# Redesigning a minibinder against a zinc-ribbon protein

The target was a zinc-ribbon domain containing protein from Vampirovibrio sp.

Target sequence: MFTEKQINCVSCGNDFAFTAEEQEFFHSKGFQDPRKCKPCRQAAKQARRGGGGGGYDRGPRQLFDAVCASCGVDTQVPFQPSGAKPVYCRECFQNQQSSYY

Starting binder sequence: PGEYLRRVKRIYRQMVRFADENALLLRDEYAAEWFLWEMDEMLERFLDFADLVLDQIEYAESEEARERLMNLVKEFREEFYRAARRKVKMYNQ

Predicted structure:
């Protein structure tokens, strides 16, 4: 059983909470306790991604507005609707794949 | 050190290539776009996880410990490959 504890960040010197949920995850992976708070870890992550040699540059996909032809809800899809065939929300599209008949 | 970052970046590129190649197997054009959107979501989670692993590698006390941590990144890649194959089968049903 894990109980929330305070850790002193080696980078900024501030104390931060290391929650029971985080401790369960770290334990499951065999990780040692974090030595940096989340903001300092985020800064290190950005430095790794911004370094020379790149490689992490697959940007977010563009989403387009649509109305689901099955359930009628407003939704967004990762392709531009043509108008030539019906568009479904993600859930209804997946149900179409498993439809009886 | 920097060698582990290079290995993580190489694994990331392998995963991107695998997703793009598997998208070509989808017979429905809309299914291919949904597939790629879902795989991109997993790639973002991979990057977050890999950064946690790289943080752990900085404090590891032996090469054996660093390699065990690196194996977790490789395991994520293998689950990504399995998820891609399952999604292609699902969307082509």
């Amino acid at each position: 059983m894990f109980t929330e504890k305070q850790i002193n960040c080696v980078s900024c010197g501030n104390d931060f909470a290391f929650t029971a949920e985080e401790q369960e995850f770290f334990h499951s992976k065999g990780f040692q306790d974090p030595r940096k708070c989340k903001p300092c870890r985020q800064a290190a992550k950005q430095a790794r991604r911004g370094g020379g040699g790149g490689g992490y540059d697959r940007g977010p996909r563009q989403l387009f507005d649509a109305v689901c032809a099955s359930c009628g809800v407003d939704t967004q899809v990762p392709f531009q609707p043509s108008g030539a065939k019906p568009v479904y929300c993600r859930e209804c599209f997946q149900n179409q794949q498993s439809s009886y008949y | 050190p920097g060698e582990y970052l290079r290995r993580v970046k190489r694994i990331y590129r392998q995963m991107v290539r695998f997703a793009d190649e598997n998208a070509l197997l989808l017979r429905d054009e809309y299914a291919a776009e949904w597939f790629l959107w879902e795989m991109d979501e997993m790639l973002e989670r991979f990057l977050d996880f890999a950064d946690l692993v790289l943080d752990q590698i900085e404090y590891a006390e032996s090469e054996e410990a660093r390699e065990r941590l690196m194996n977790l990144v490789k395991e994520f890649r293998e689950e990504f490959y399995r998820a891609a194959r399952r999604k292609v089968k699902m969307y082509n049903q």

All structures and binding effects described here were computed by a predictive model, not measured in a laboratory.

## Candidate 1: L5N, L47E, L54G

The binder's Leu5 and Leu54 lay against target Arg48, and its Leu47 against target Arg49 and Tyr56. Versus the starting design, this candidate was predicted to bind worse, so the start remained the current lead.

Asn5 only grazed the target's arginines, Glu47 kept just target Tyr56, and Gly54 made no lasting contact. Arginine has a hydrocarbon stem, which the leucines probably covered better.

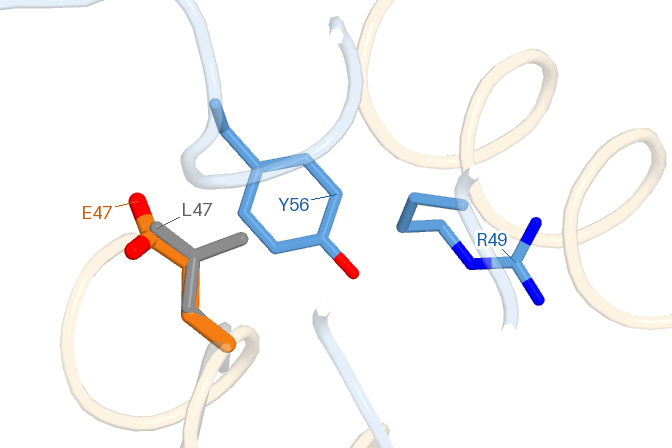
L47E near target Arg49 and Tyr56, with the old side chain gray, the new one orange and target residues blue. These views use one predicted model apiece and draw its polar contacts as dashes; the text follows the consensus of the predictions, so the two can differ.

## Candidate 2: V8I, E33S, E58A, L69E

The binder's Val8 and Leu69 touched target Tyr56 and Phe31, while its Glu33 and Glu58 formed salt bridges with target Arg61 and Arg48. In silico, the replacements lowered affinity, and they were dropped.

Both bridges vanished, and Ile8 and Glu69 only brushed the target's rings. Lost charge pairing and a carboxylate beside target Phe31 were both plausible costs.

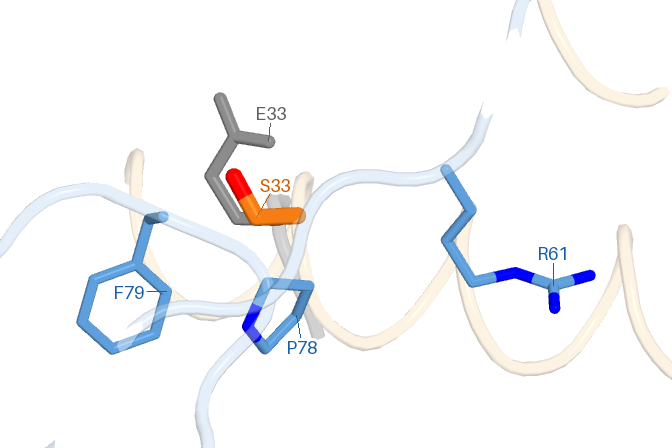
E33S near target Arg61, Pro78 and Phe79.

## Candidate 3: A31L, E38D, Y59L

The binder's Ala31 touched target Phe93, Glu38 engaged target Arg90 and Gln94, and Tyr59 rested on target Arg35. The candidate roughly matched the current lead in predicted binding and was not adopted.

Both new leucines kept the old partners, and Leu59 added target Gln32. Asp38 retained only the salt bridge to target Arg90. Small gains and losses may have cancelled.

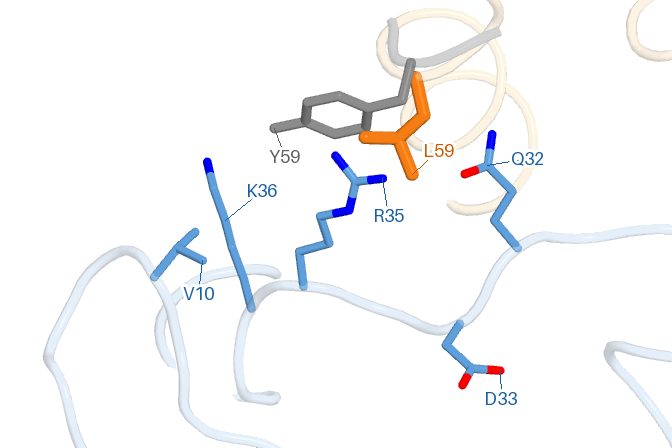
Y59L near target Gln32, Asp33 and Arg35.

## Candidate 4: Y59Q, M90K

The binder's Tyr59 leaned on target Arg35, whereas its Met90 scarcely reached target Gln94 and Gln97. Predicted affinity improved, and this candidate became the current lead.

Gln59 stayed against target Arg35 and hydrogen-bonded to the target's Gln32 and the backbone of Asp33 and Arg35. Lys90 remained marginal. An amide probably suited this loop's exposed backbone, although neither replacement was tested alone.

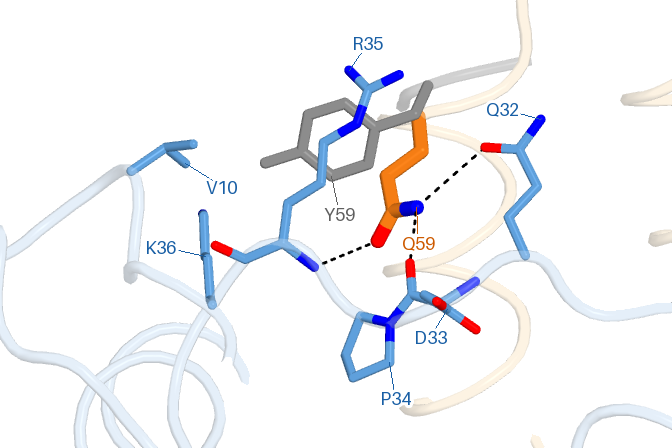
Y59Q near target Gln32, Asp33, Pro34 and Arg35.

## Candidate 5: V16A, Y30E, E33A, W37L

The binder's Val16 touched target Arg58, and Tyr30 lay on target Phe79, Lys85 and Val87. Its Glu33 and Trp37 both met target Arg61 and Pro78. The variant's modelled engagement intensified, and all four replacements were carried forward.

Ala16 gained a backbone hydrogen bond with target Arg58, and Glu30 paired with target Lys85. Ala33 gave up a salt bridge but stayed on target Pro78 and Phe79, while Leu37 added target Leu63. Smaller side chains may have let the helices settle more comfortably.

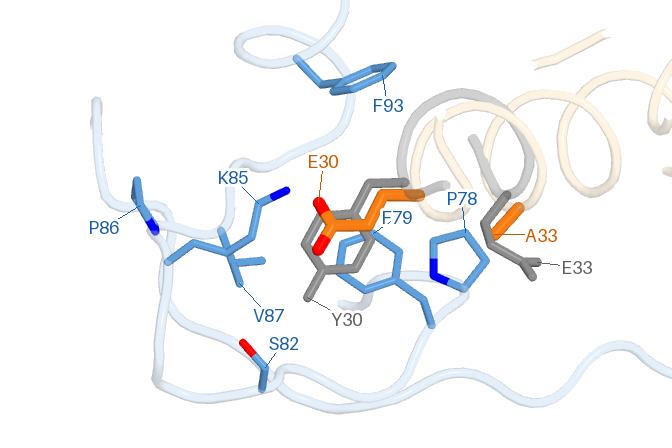
Y30E and E33A near target Pro78, Phe79 and Lys85.

## Candidate 6: E30Y, A33E, W34Y, L37W

Three reversions near target Pro78 and Phe79 accompanied a change at binder Trp34, which sat among the target's Val77, Pro78, Phe79, Cys89, Arg90 and Phe93. Binding was tentatively predicted to fall, and the current lead stood.

Tyr34 hydrogen-bonded to the backbone of target Tyr88 but lost target Cys89 and Arg90. Either its smaller ring or the restored bulk around it could have been responsible.

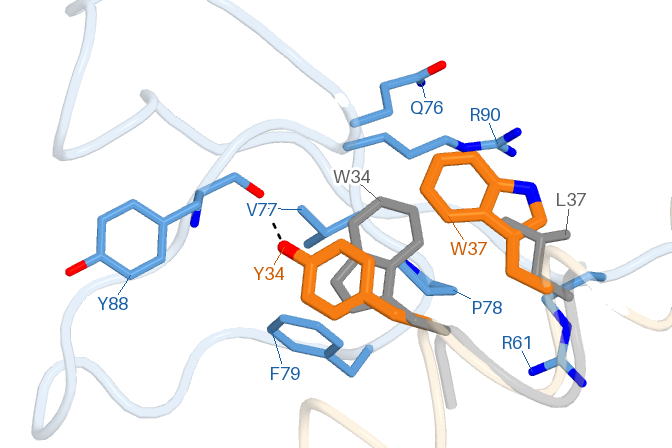
W34Y and L37W near target Arg61, Pro78, Tyr88 and Arg90.

## Candidate 7: A16V, E30Y, W34Y

The binder's Ala16 contacted target Arg58, Glu30 paired with target Lys85, and Trp34 filled the patch between target Val77 and Phe93. Against the current lead, this candidate was computed to bind worse and was set aside.

Val16 hardly reached target Arg58, and Tyr30 could form no salt bridge. Tyr34 made hydrogen bonds to the target backbone but lost target Val77 and Cys89, suggesting that such bonds did not replace the indole's broad surface.

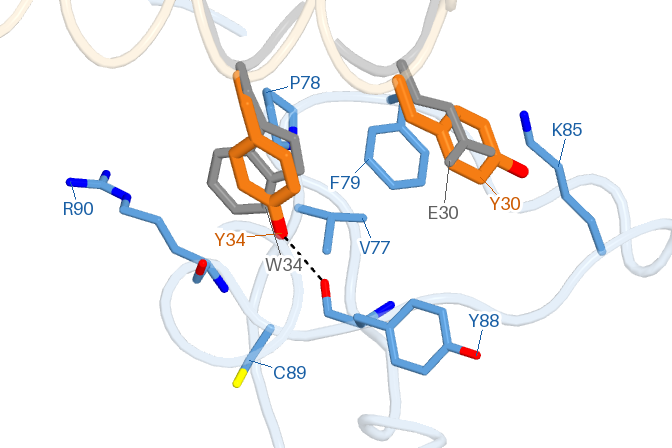
W34Y and E30Y near target Val77, Phe79, Lys85 and Tyr88.

## Candidate 8: W34Y, D40E, Q59D

Binder Trp34 occupied its hydrophobic patch, Asp40 bridged to target Arg58 and Arg61, and Gln59 bonded to the target loop around Asp33. The replacements were expected to lower affinity and were not kept.

Tyr34 again missed target Cys89, while Glu40 kept both bridges and added packing. Asp59 traded its hydrogen bonds for a salt bridge with target Arg35. The smaller ring and the missing amide seemed the likeliest costs.

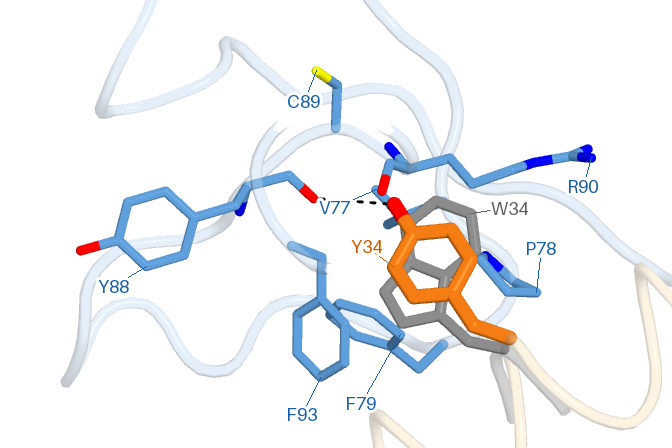
W34Y near target Phe79, Tyr88, Cys89 and Phe93.

## Candidate 9: E38D, E41M, L52D

The binder's Glu38 hydrogen-bonded to target Gln94, Glu41 paired with target Arg90, and Leu52 skirted target Phe25, Phe26 and Phe31. This set underperformed the current lead in predicted binding and was discarded.

Asp38 left target Gln94 and took over the bridge that Met41 could not make. Asp52 placed a charge beside the target's phenylalanines, which may explain why binder Phe49 slipped off target Phe31.

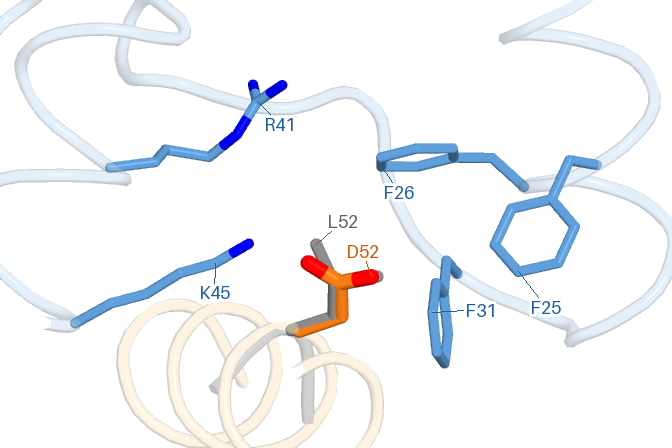
L52D near target Phe25, Phe26 and Phe31.

## Candidate 10: E30K, L37V

The binder's Glu30 met target Phe79 and Lys85, and Leu37 touched target Arg61, Leu63 and Pro78. Predicted affinity was essentially unaltered, so the current lead was retained.

Lys30 lost the salt bridge but lay along target Phe79 and Phe93, and Val37 kept only target Pro78. Tolerance of a charge reversal suggested that this bridge was dispensable.

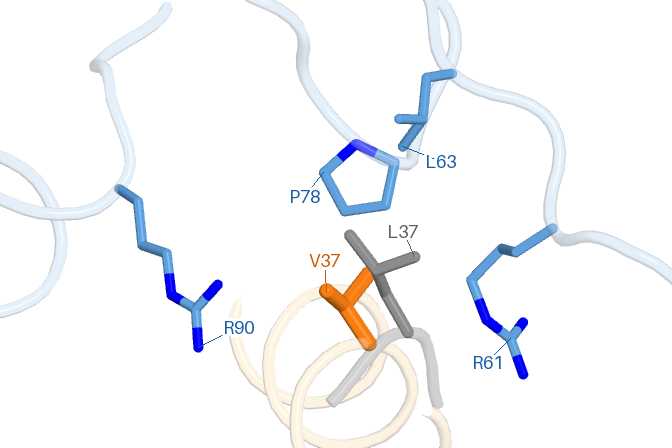
L37V near target Arg61, Leu63 and Pro78.

## Candidate 11: L5M, L43F

The binder's Leu5 and Leu43 rested on target Arg48 and Arg58, respectively. Engagement faded in the model, and neither replacement was kept.

Met5 and Phe43 held the same partners, so their own contacts did not explain the result. Elsewhere, binder Lys9 and Ala16 lost hydrogen bonds, possibly through a small shift in fit.

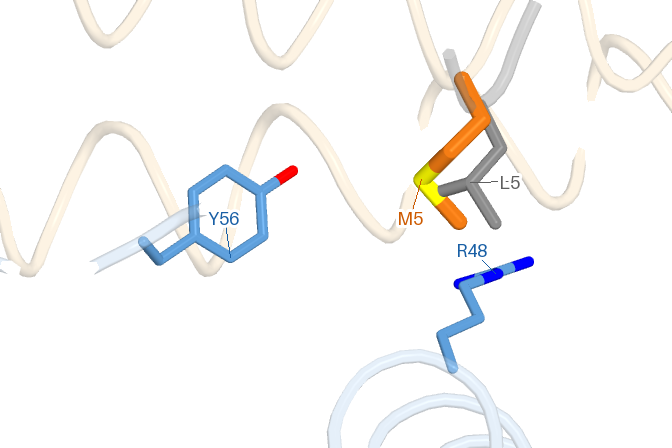
L5M near target Arg48 and Tyr56.

## Candidate 12: A31S, D51N, Q56I

The binder's Ala31 grazed target Phe93, and Asp51 bridged to target Arg48 and Arg49. Its Gln56 touched target Phe31 and bonded to the backbone of target Gln32. The tentative prediction was reduced binding, leaving the current lead in place.

Ser31 stayed peripheral, Asn51 exchanged salt bridges for hydrogen bonds, and Ile56 kept only target Phe31. Isoleucine's side chain cannot hydrogen-bond, so a loop anchor was plausibly part of the loss.

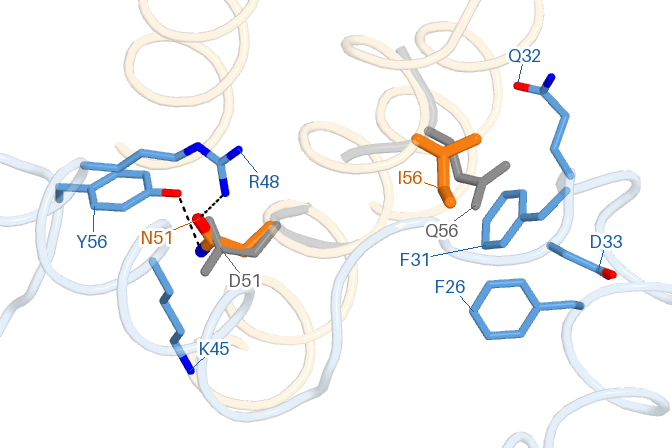
D51N and Q56I near target Phe31, Gln32, Lys45 and Arg48.

## Candidate 13: D40E, D51S, A65E

The binder's Asp40 paired with target Arg58 and Arg61, and Asp51 with target Arg48 and Arg49. Its Ala65 had no stable partner. Versus the current lead, this candidate was predicted to bind better, and it took over.

The longer Glu40 added packing to both its bridges, and Ser51 hydrogen-bonded to target Arg48. Glu65 made little contact, but nearby binder Arg68 now bonded to the backbone of target Lys29 and Gly30. Any of these changes could have supplied the gain.

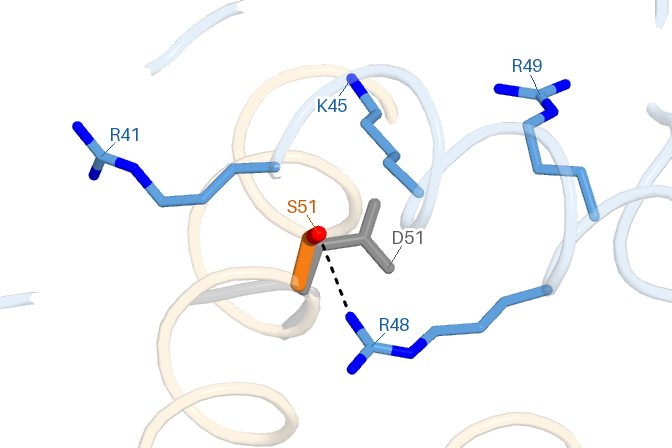
D51S near target Lys45, Arg48 and Arg49.

## Candidate 14: D48V, F49L, V53L, R68A

The binder's Asp48 paired with target Lys45, and Phe49 nestled among target Phe25, Lys29 and Phe31. Its Val53 also touched that last ring, and its Arg68 held the adjoining backbone. In silico, affinity dropped sharply, and the set was rejected.

Val48 and Ala68 lost steady contact, and Leu49 only brushed target Phe31, although Leu53 stayed on it. Removing aromatic packing together with the flanking polar links probably undermined this whole region.

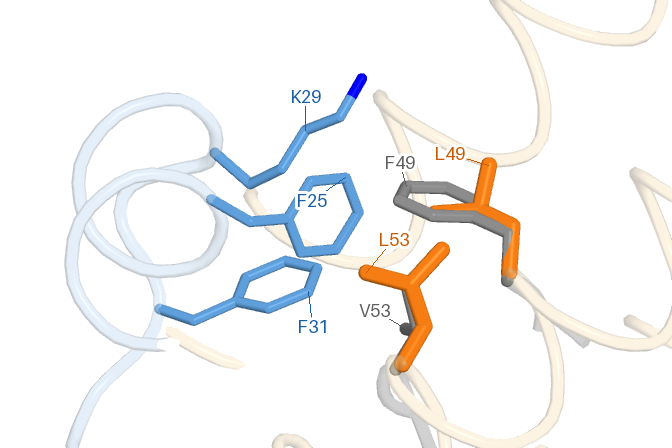
F49L and V53L near target Phe25, Lys29 and Phe31.

## Candidate 15: Y12L, W34D, D55W, K90Q

The binder's Tyr12 covered target Gly55 and Tyr56, Trp34 filled its patch, Asp55 paired with target Arg48, and Lys90 touched target Gln97. The candidate fell far below the current lead in predicted binding and was dropped.

The model could not place it reliably, so no new contacts could be read. Putting aspartate into the hydrophobic patch was a likely cause, though not an isolated one.

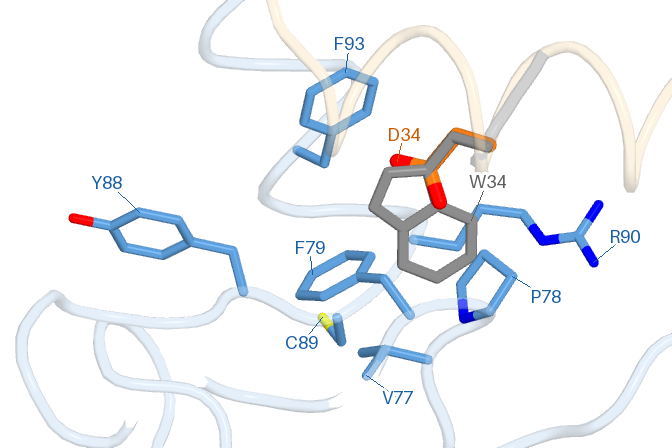
W34D near target Pro78, Phe79 and Phe93, with the variant laid onto the earlier design's pose.

## Candidate 16: E30A, E44Q, Q56L

The binder's Glu30 bridged to target Lys85, Glu44 lightly touched target Arg49, and Gln56 bonded to the backbone of target Gln32. Predicted affinity was severely compromised, and the current lead stayed.

Ala30 kept only target Phe79, Gln44 grazed target Asp57, and Leu56 kept only target Phe31. Since candidate 10 had tolerated losing the same bridge, suspicion fell on Q56L, although removing two negative charges opposite a basic surface may also have mattered.

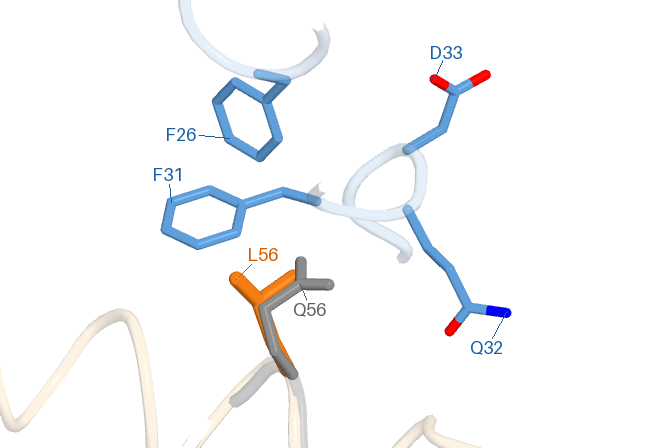
Q56L near target Phe26, Phe31, Gln32 and Asp33.

## Candidate 17: L5F, S51L, L54K, L69K

The binder's Leu5, Ser51 and Leu54 surrounded target Arg48, while its Leu69 touched target Phe31. The variant's engagement was expected to fade, and it was not adopted.

Phe5 and Lys69 kept their partners, but Leu51 lost the hydrogen bonds to target Arg48 and Lys54 found no lasting contact. That arginine was probably less well held, and may have repelled the lysine.

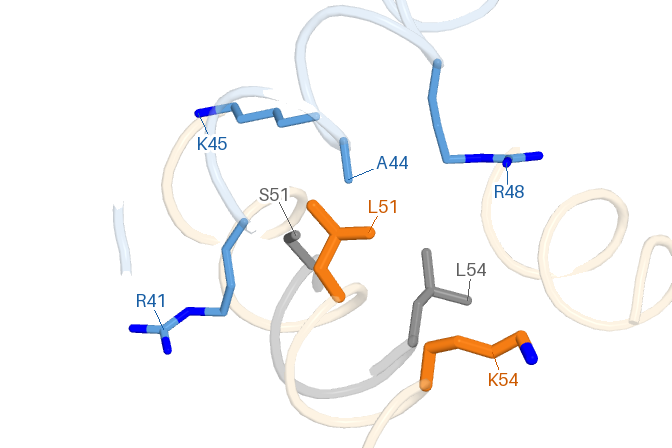
S51L and L54K near target Ala44, Lys45 and Arg48.

## Candidate 18: R13Y, W34R, E40D, Y91N

The binder's Arg13 touched target Gly55, Glu40 lay against target Arg58 and Arg61, and its Trp34 and Tyr91 shared target Phe93. Binding was provisionally computed to weaken, so nothing was carried forward.

Tyr13 moved to target Tyr56, and Asp40 kept its bridges without the packing. Arg34 lost target Val77, Cys89 and Arg90, while Asn91 left target Phe93. Thinner hydrophobic coverage was a reasonable explanation.

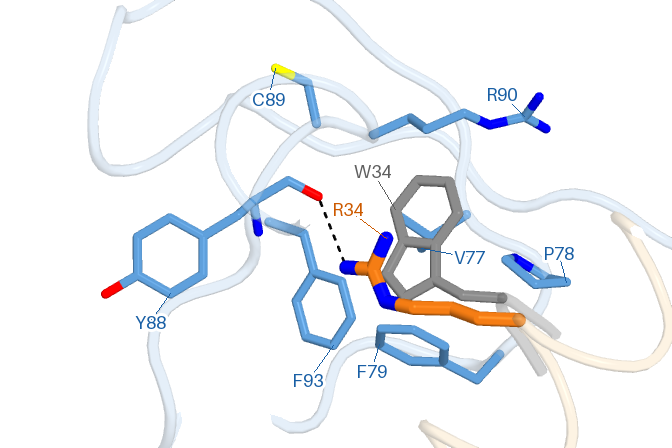
W34R near target Val77, Phe79, Tyr88 and Phe93.

## Candidate 19: A33E, W34M, Q59Y

The binder's Ala33 and Trp34 both covered target Pro78 and Phe79, and Gln59 bonded to the backbone of target Asp33 and Arg35. This candidate was predicted to bind worse than the current lead and was set aside.

Glu33 kept only target Phe79, Met34 touched only target Phe93, and Tyr59 lost the bond to target Asp33. A flexible methionine apparently could not stand in for a broad, rigid ring, though the two reversions may have contributed.

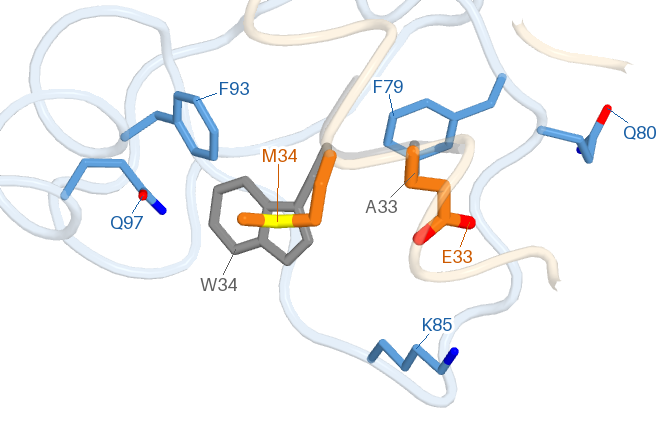
W34M and A33E near target Phe79 and Phe93, with the old binder laid onto the new pose.

## The resulting design

The best design was candidate 13, carrying V16A, Y30E, E33A, W37L, D40E, D51S, Q59 in place of the original tyrosine (Y59Q), A65E and M90K. It was predicted to bind far better than the start, with a confidently modelled interface.

Final binder sequence: PGEYLRRVKRIYRQMARFADENALLLRDEEAAAWFLLEMEEMLERFLDFASLVLDQIEQAESEEERERLMNLVKEFREEFYRAARRKVKKYNQ

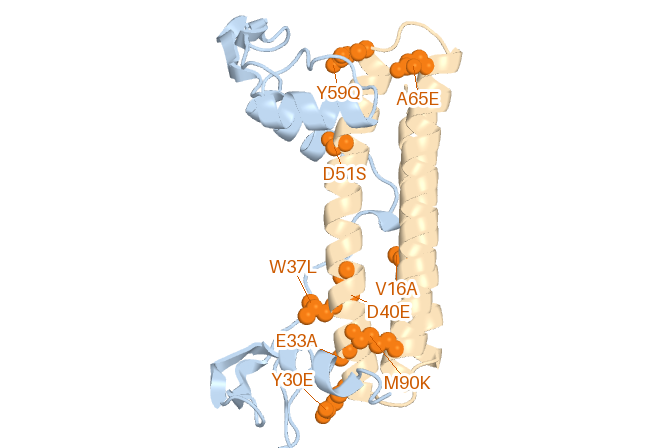
The whole final complex, with the target pale blue, the binder pale orange and side chains that differ from the start as orange spheres.

## What the predictions favored

Because replacements always came in groups, these preferences were inferences. The binder's second helix carried most of the interface, spanning two hydrophobic patches. At the patch around target Phe79 and Phe93, the predictions favored binder Trp34 with compact neighbors at 33 and 37, and every candidate lacking that tryptophan fared worse. At target Phe25 and Phe31, they favored binder Phe49, supported by nonpolar side chains at 52, 53 and 69.

The target loop from Gln32 to Arg35 suited glutamines at binder positions 56 and 59, which could hydrogen-bond to its backbone. The target's arginines suited a mix of packing and polar partners: binder Glu40 for target Arg58 and Arg61, and binder Leu5, Ser51, Leu54, Asp55 and Glu58 for target Arg48.

The predictions argued against shrinking the binder's aromatic anchors, putting charges into its hydrophobic contacts, making position 56 nonpolar, and adding positive charge beside target Arg48.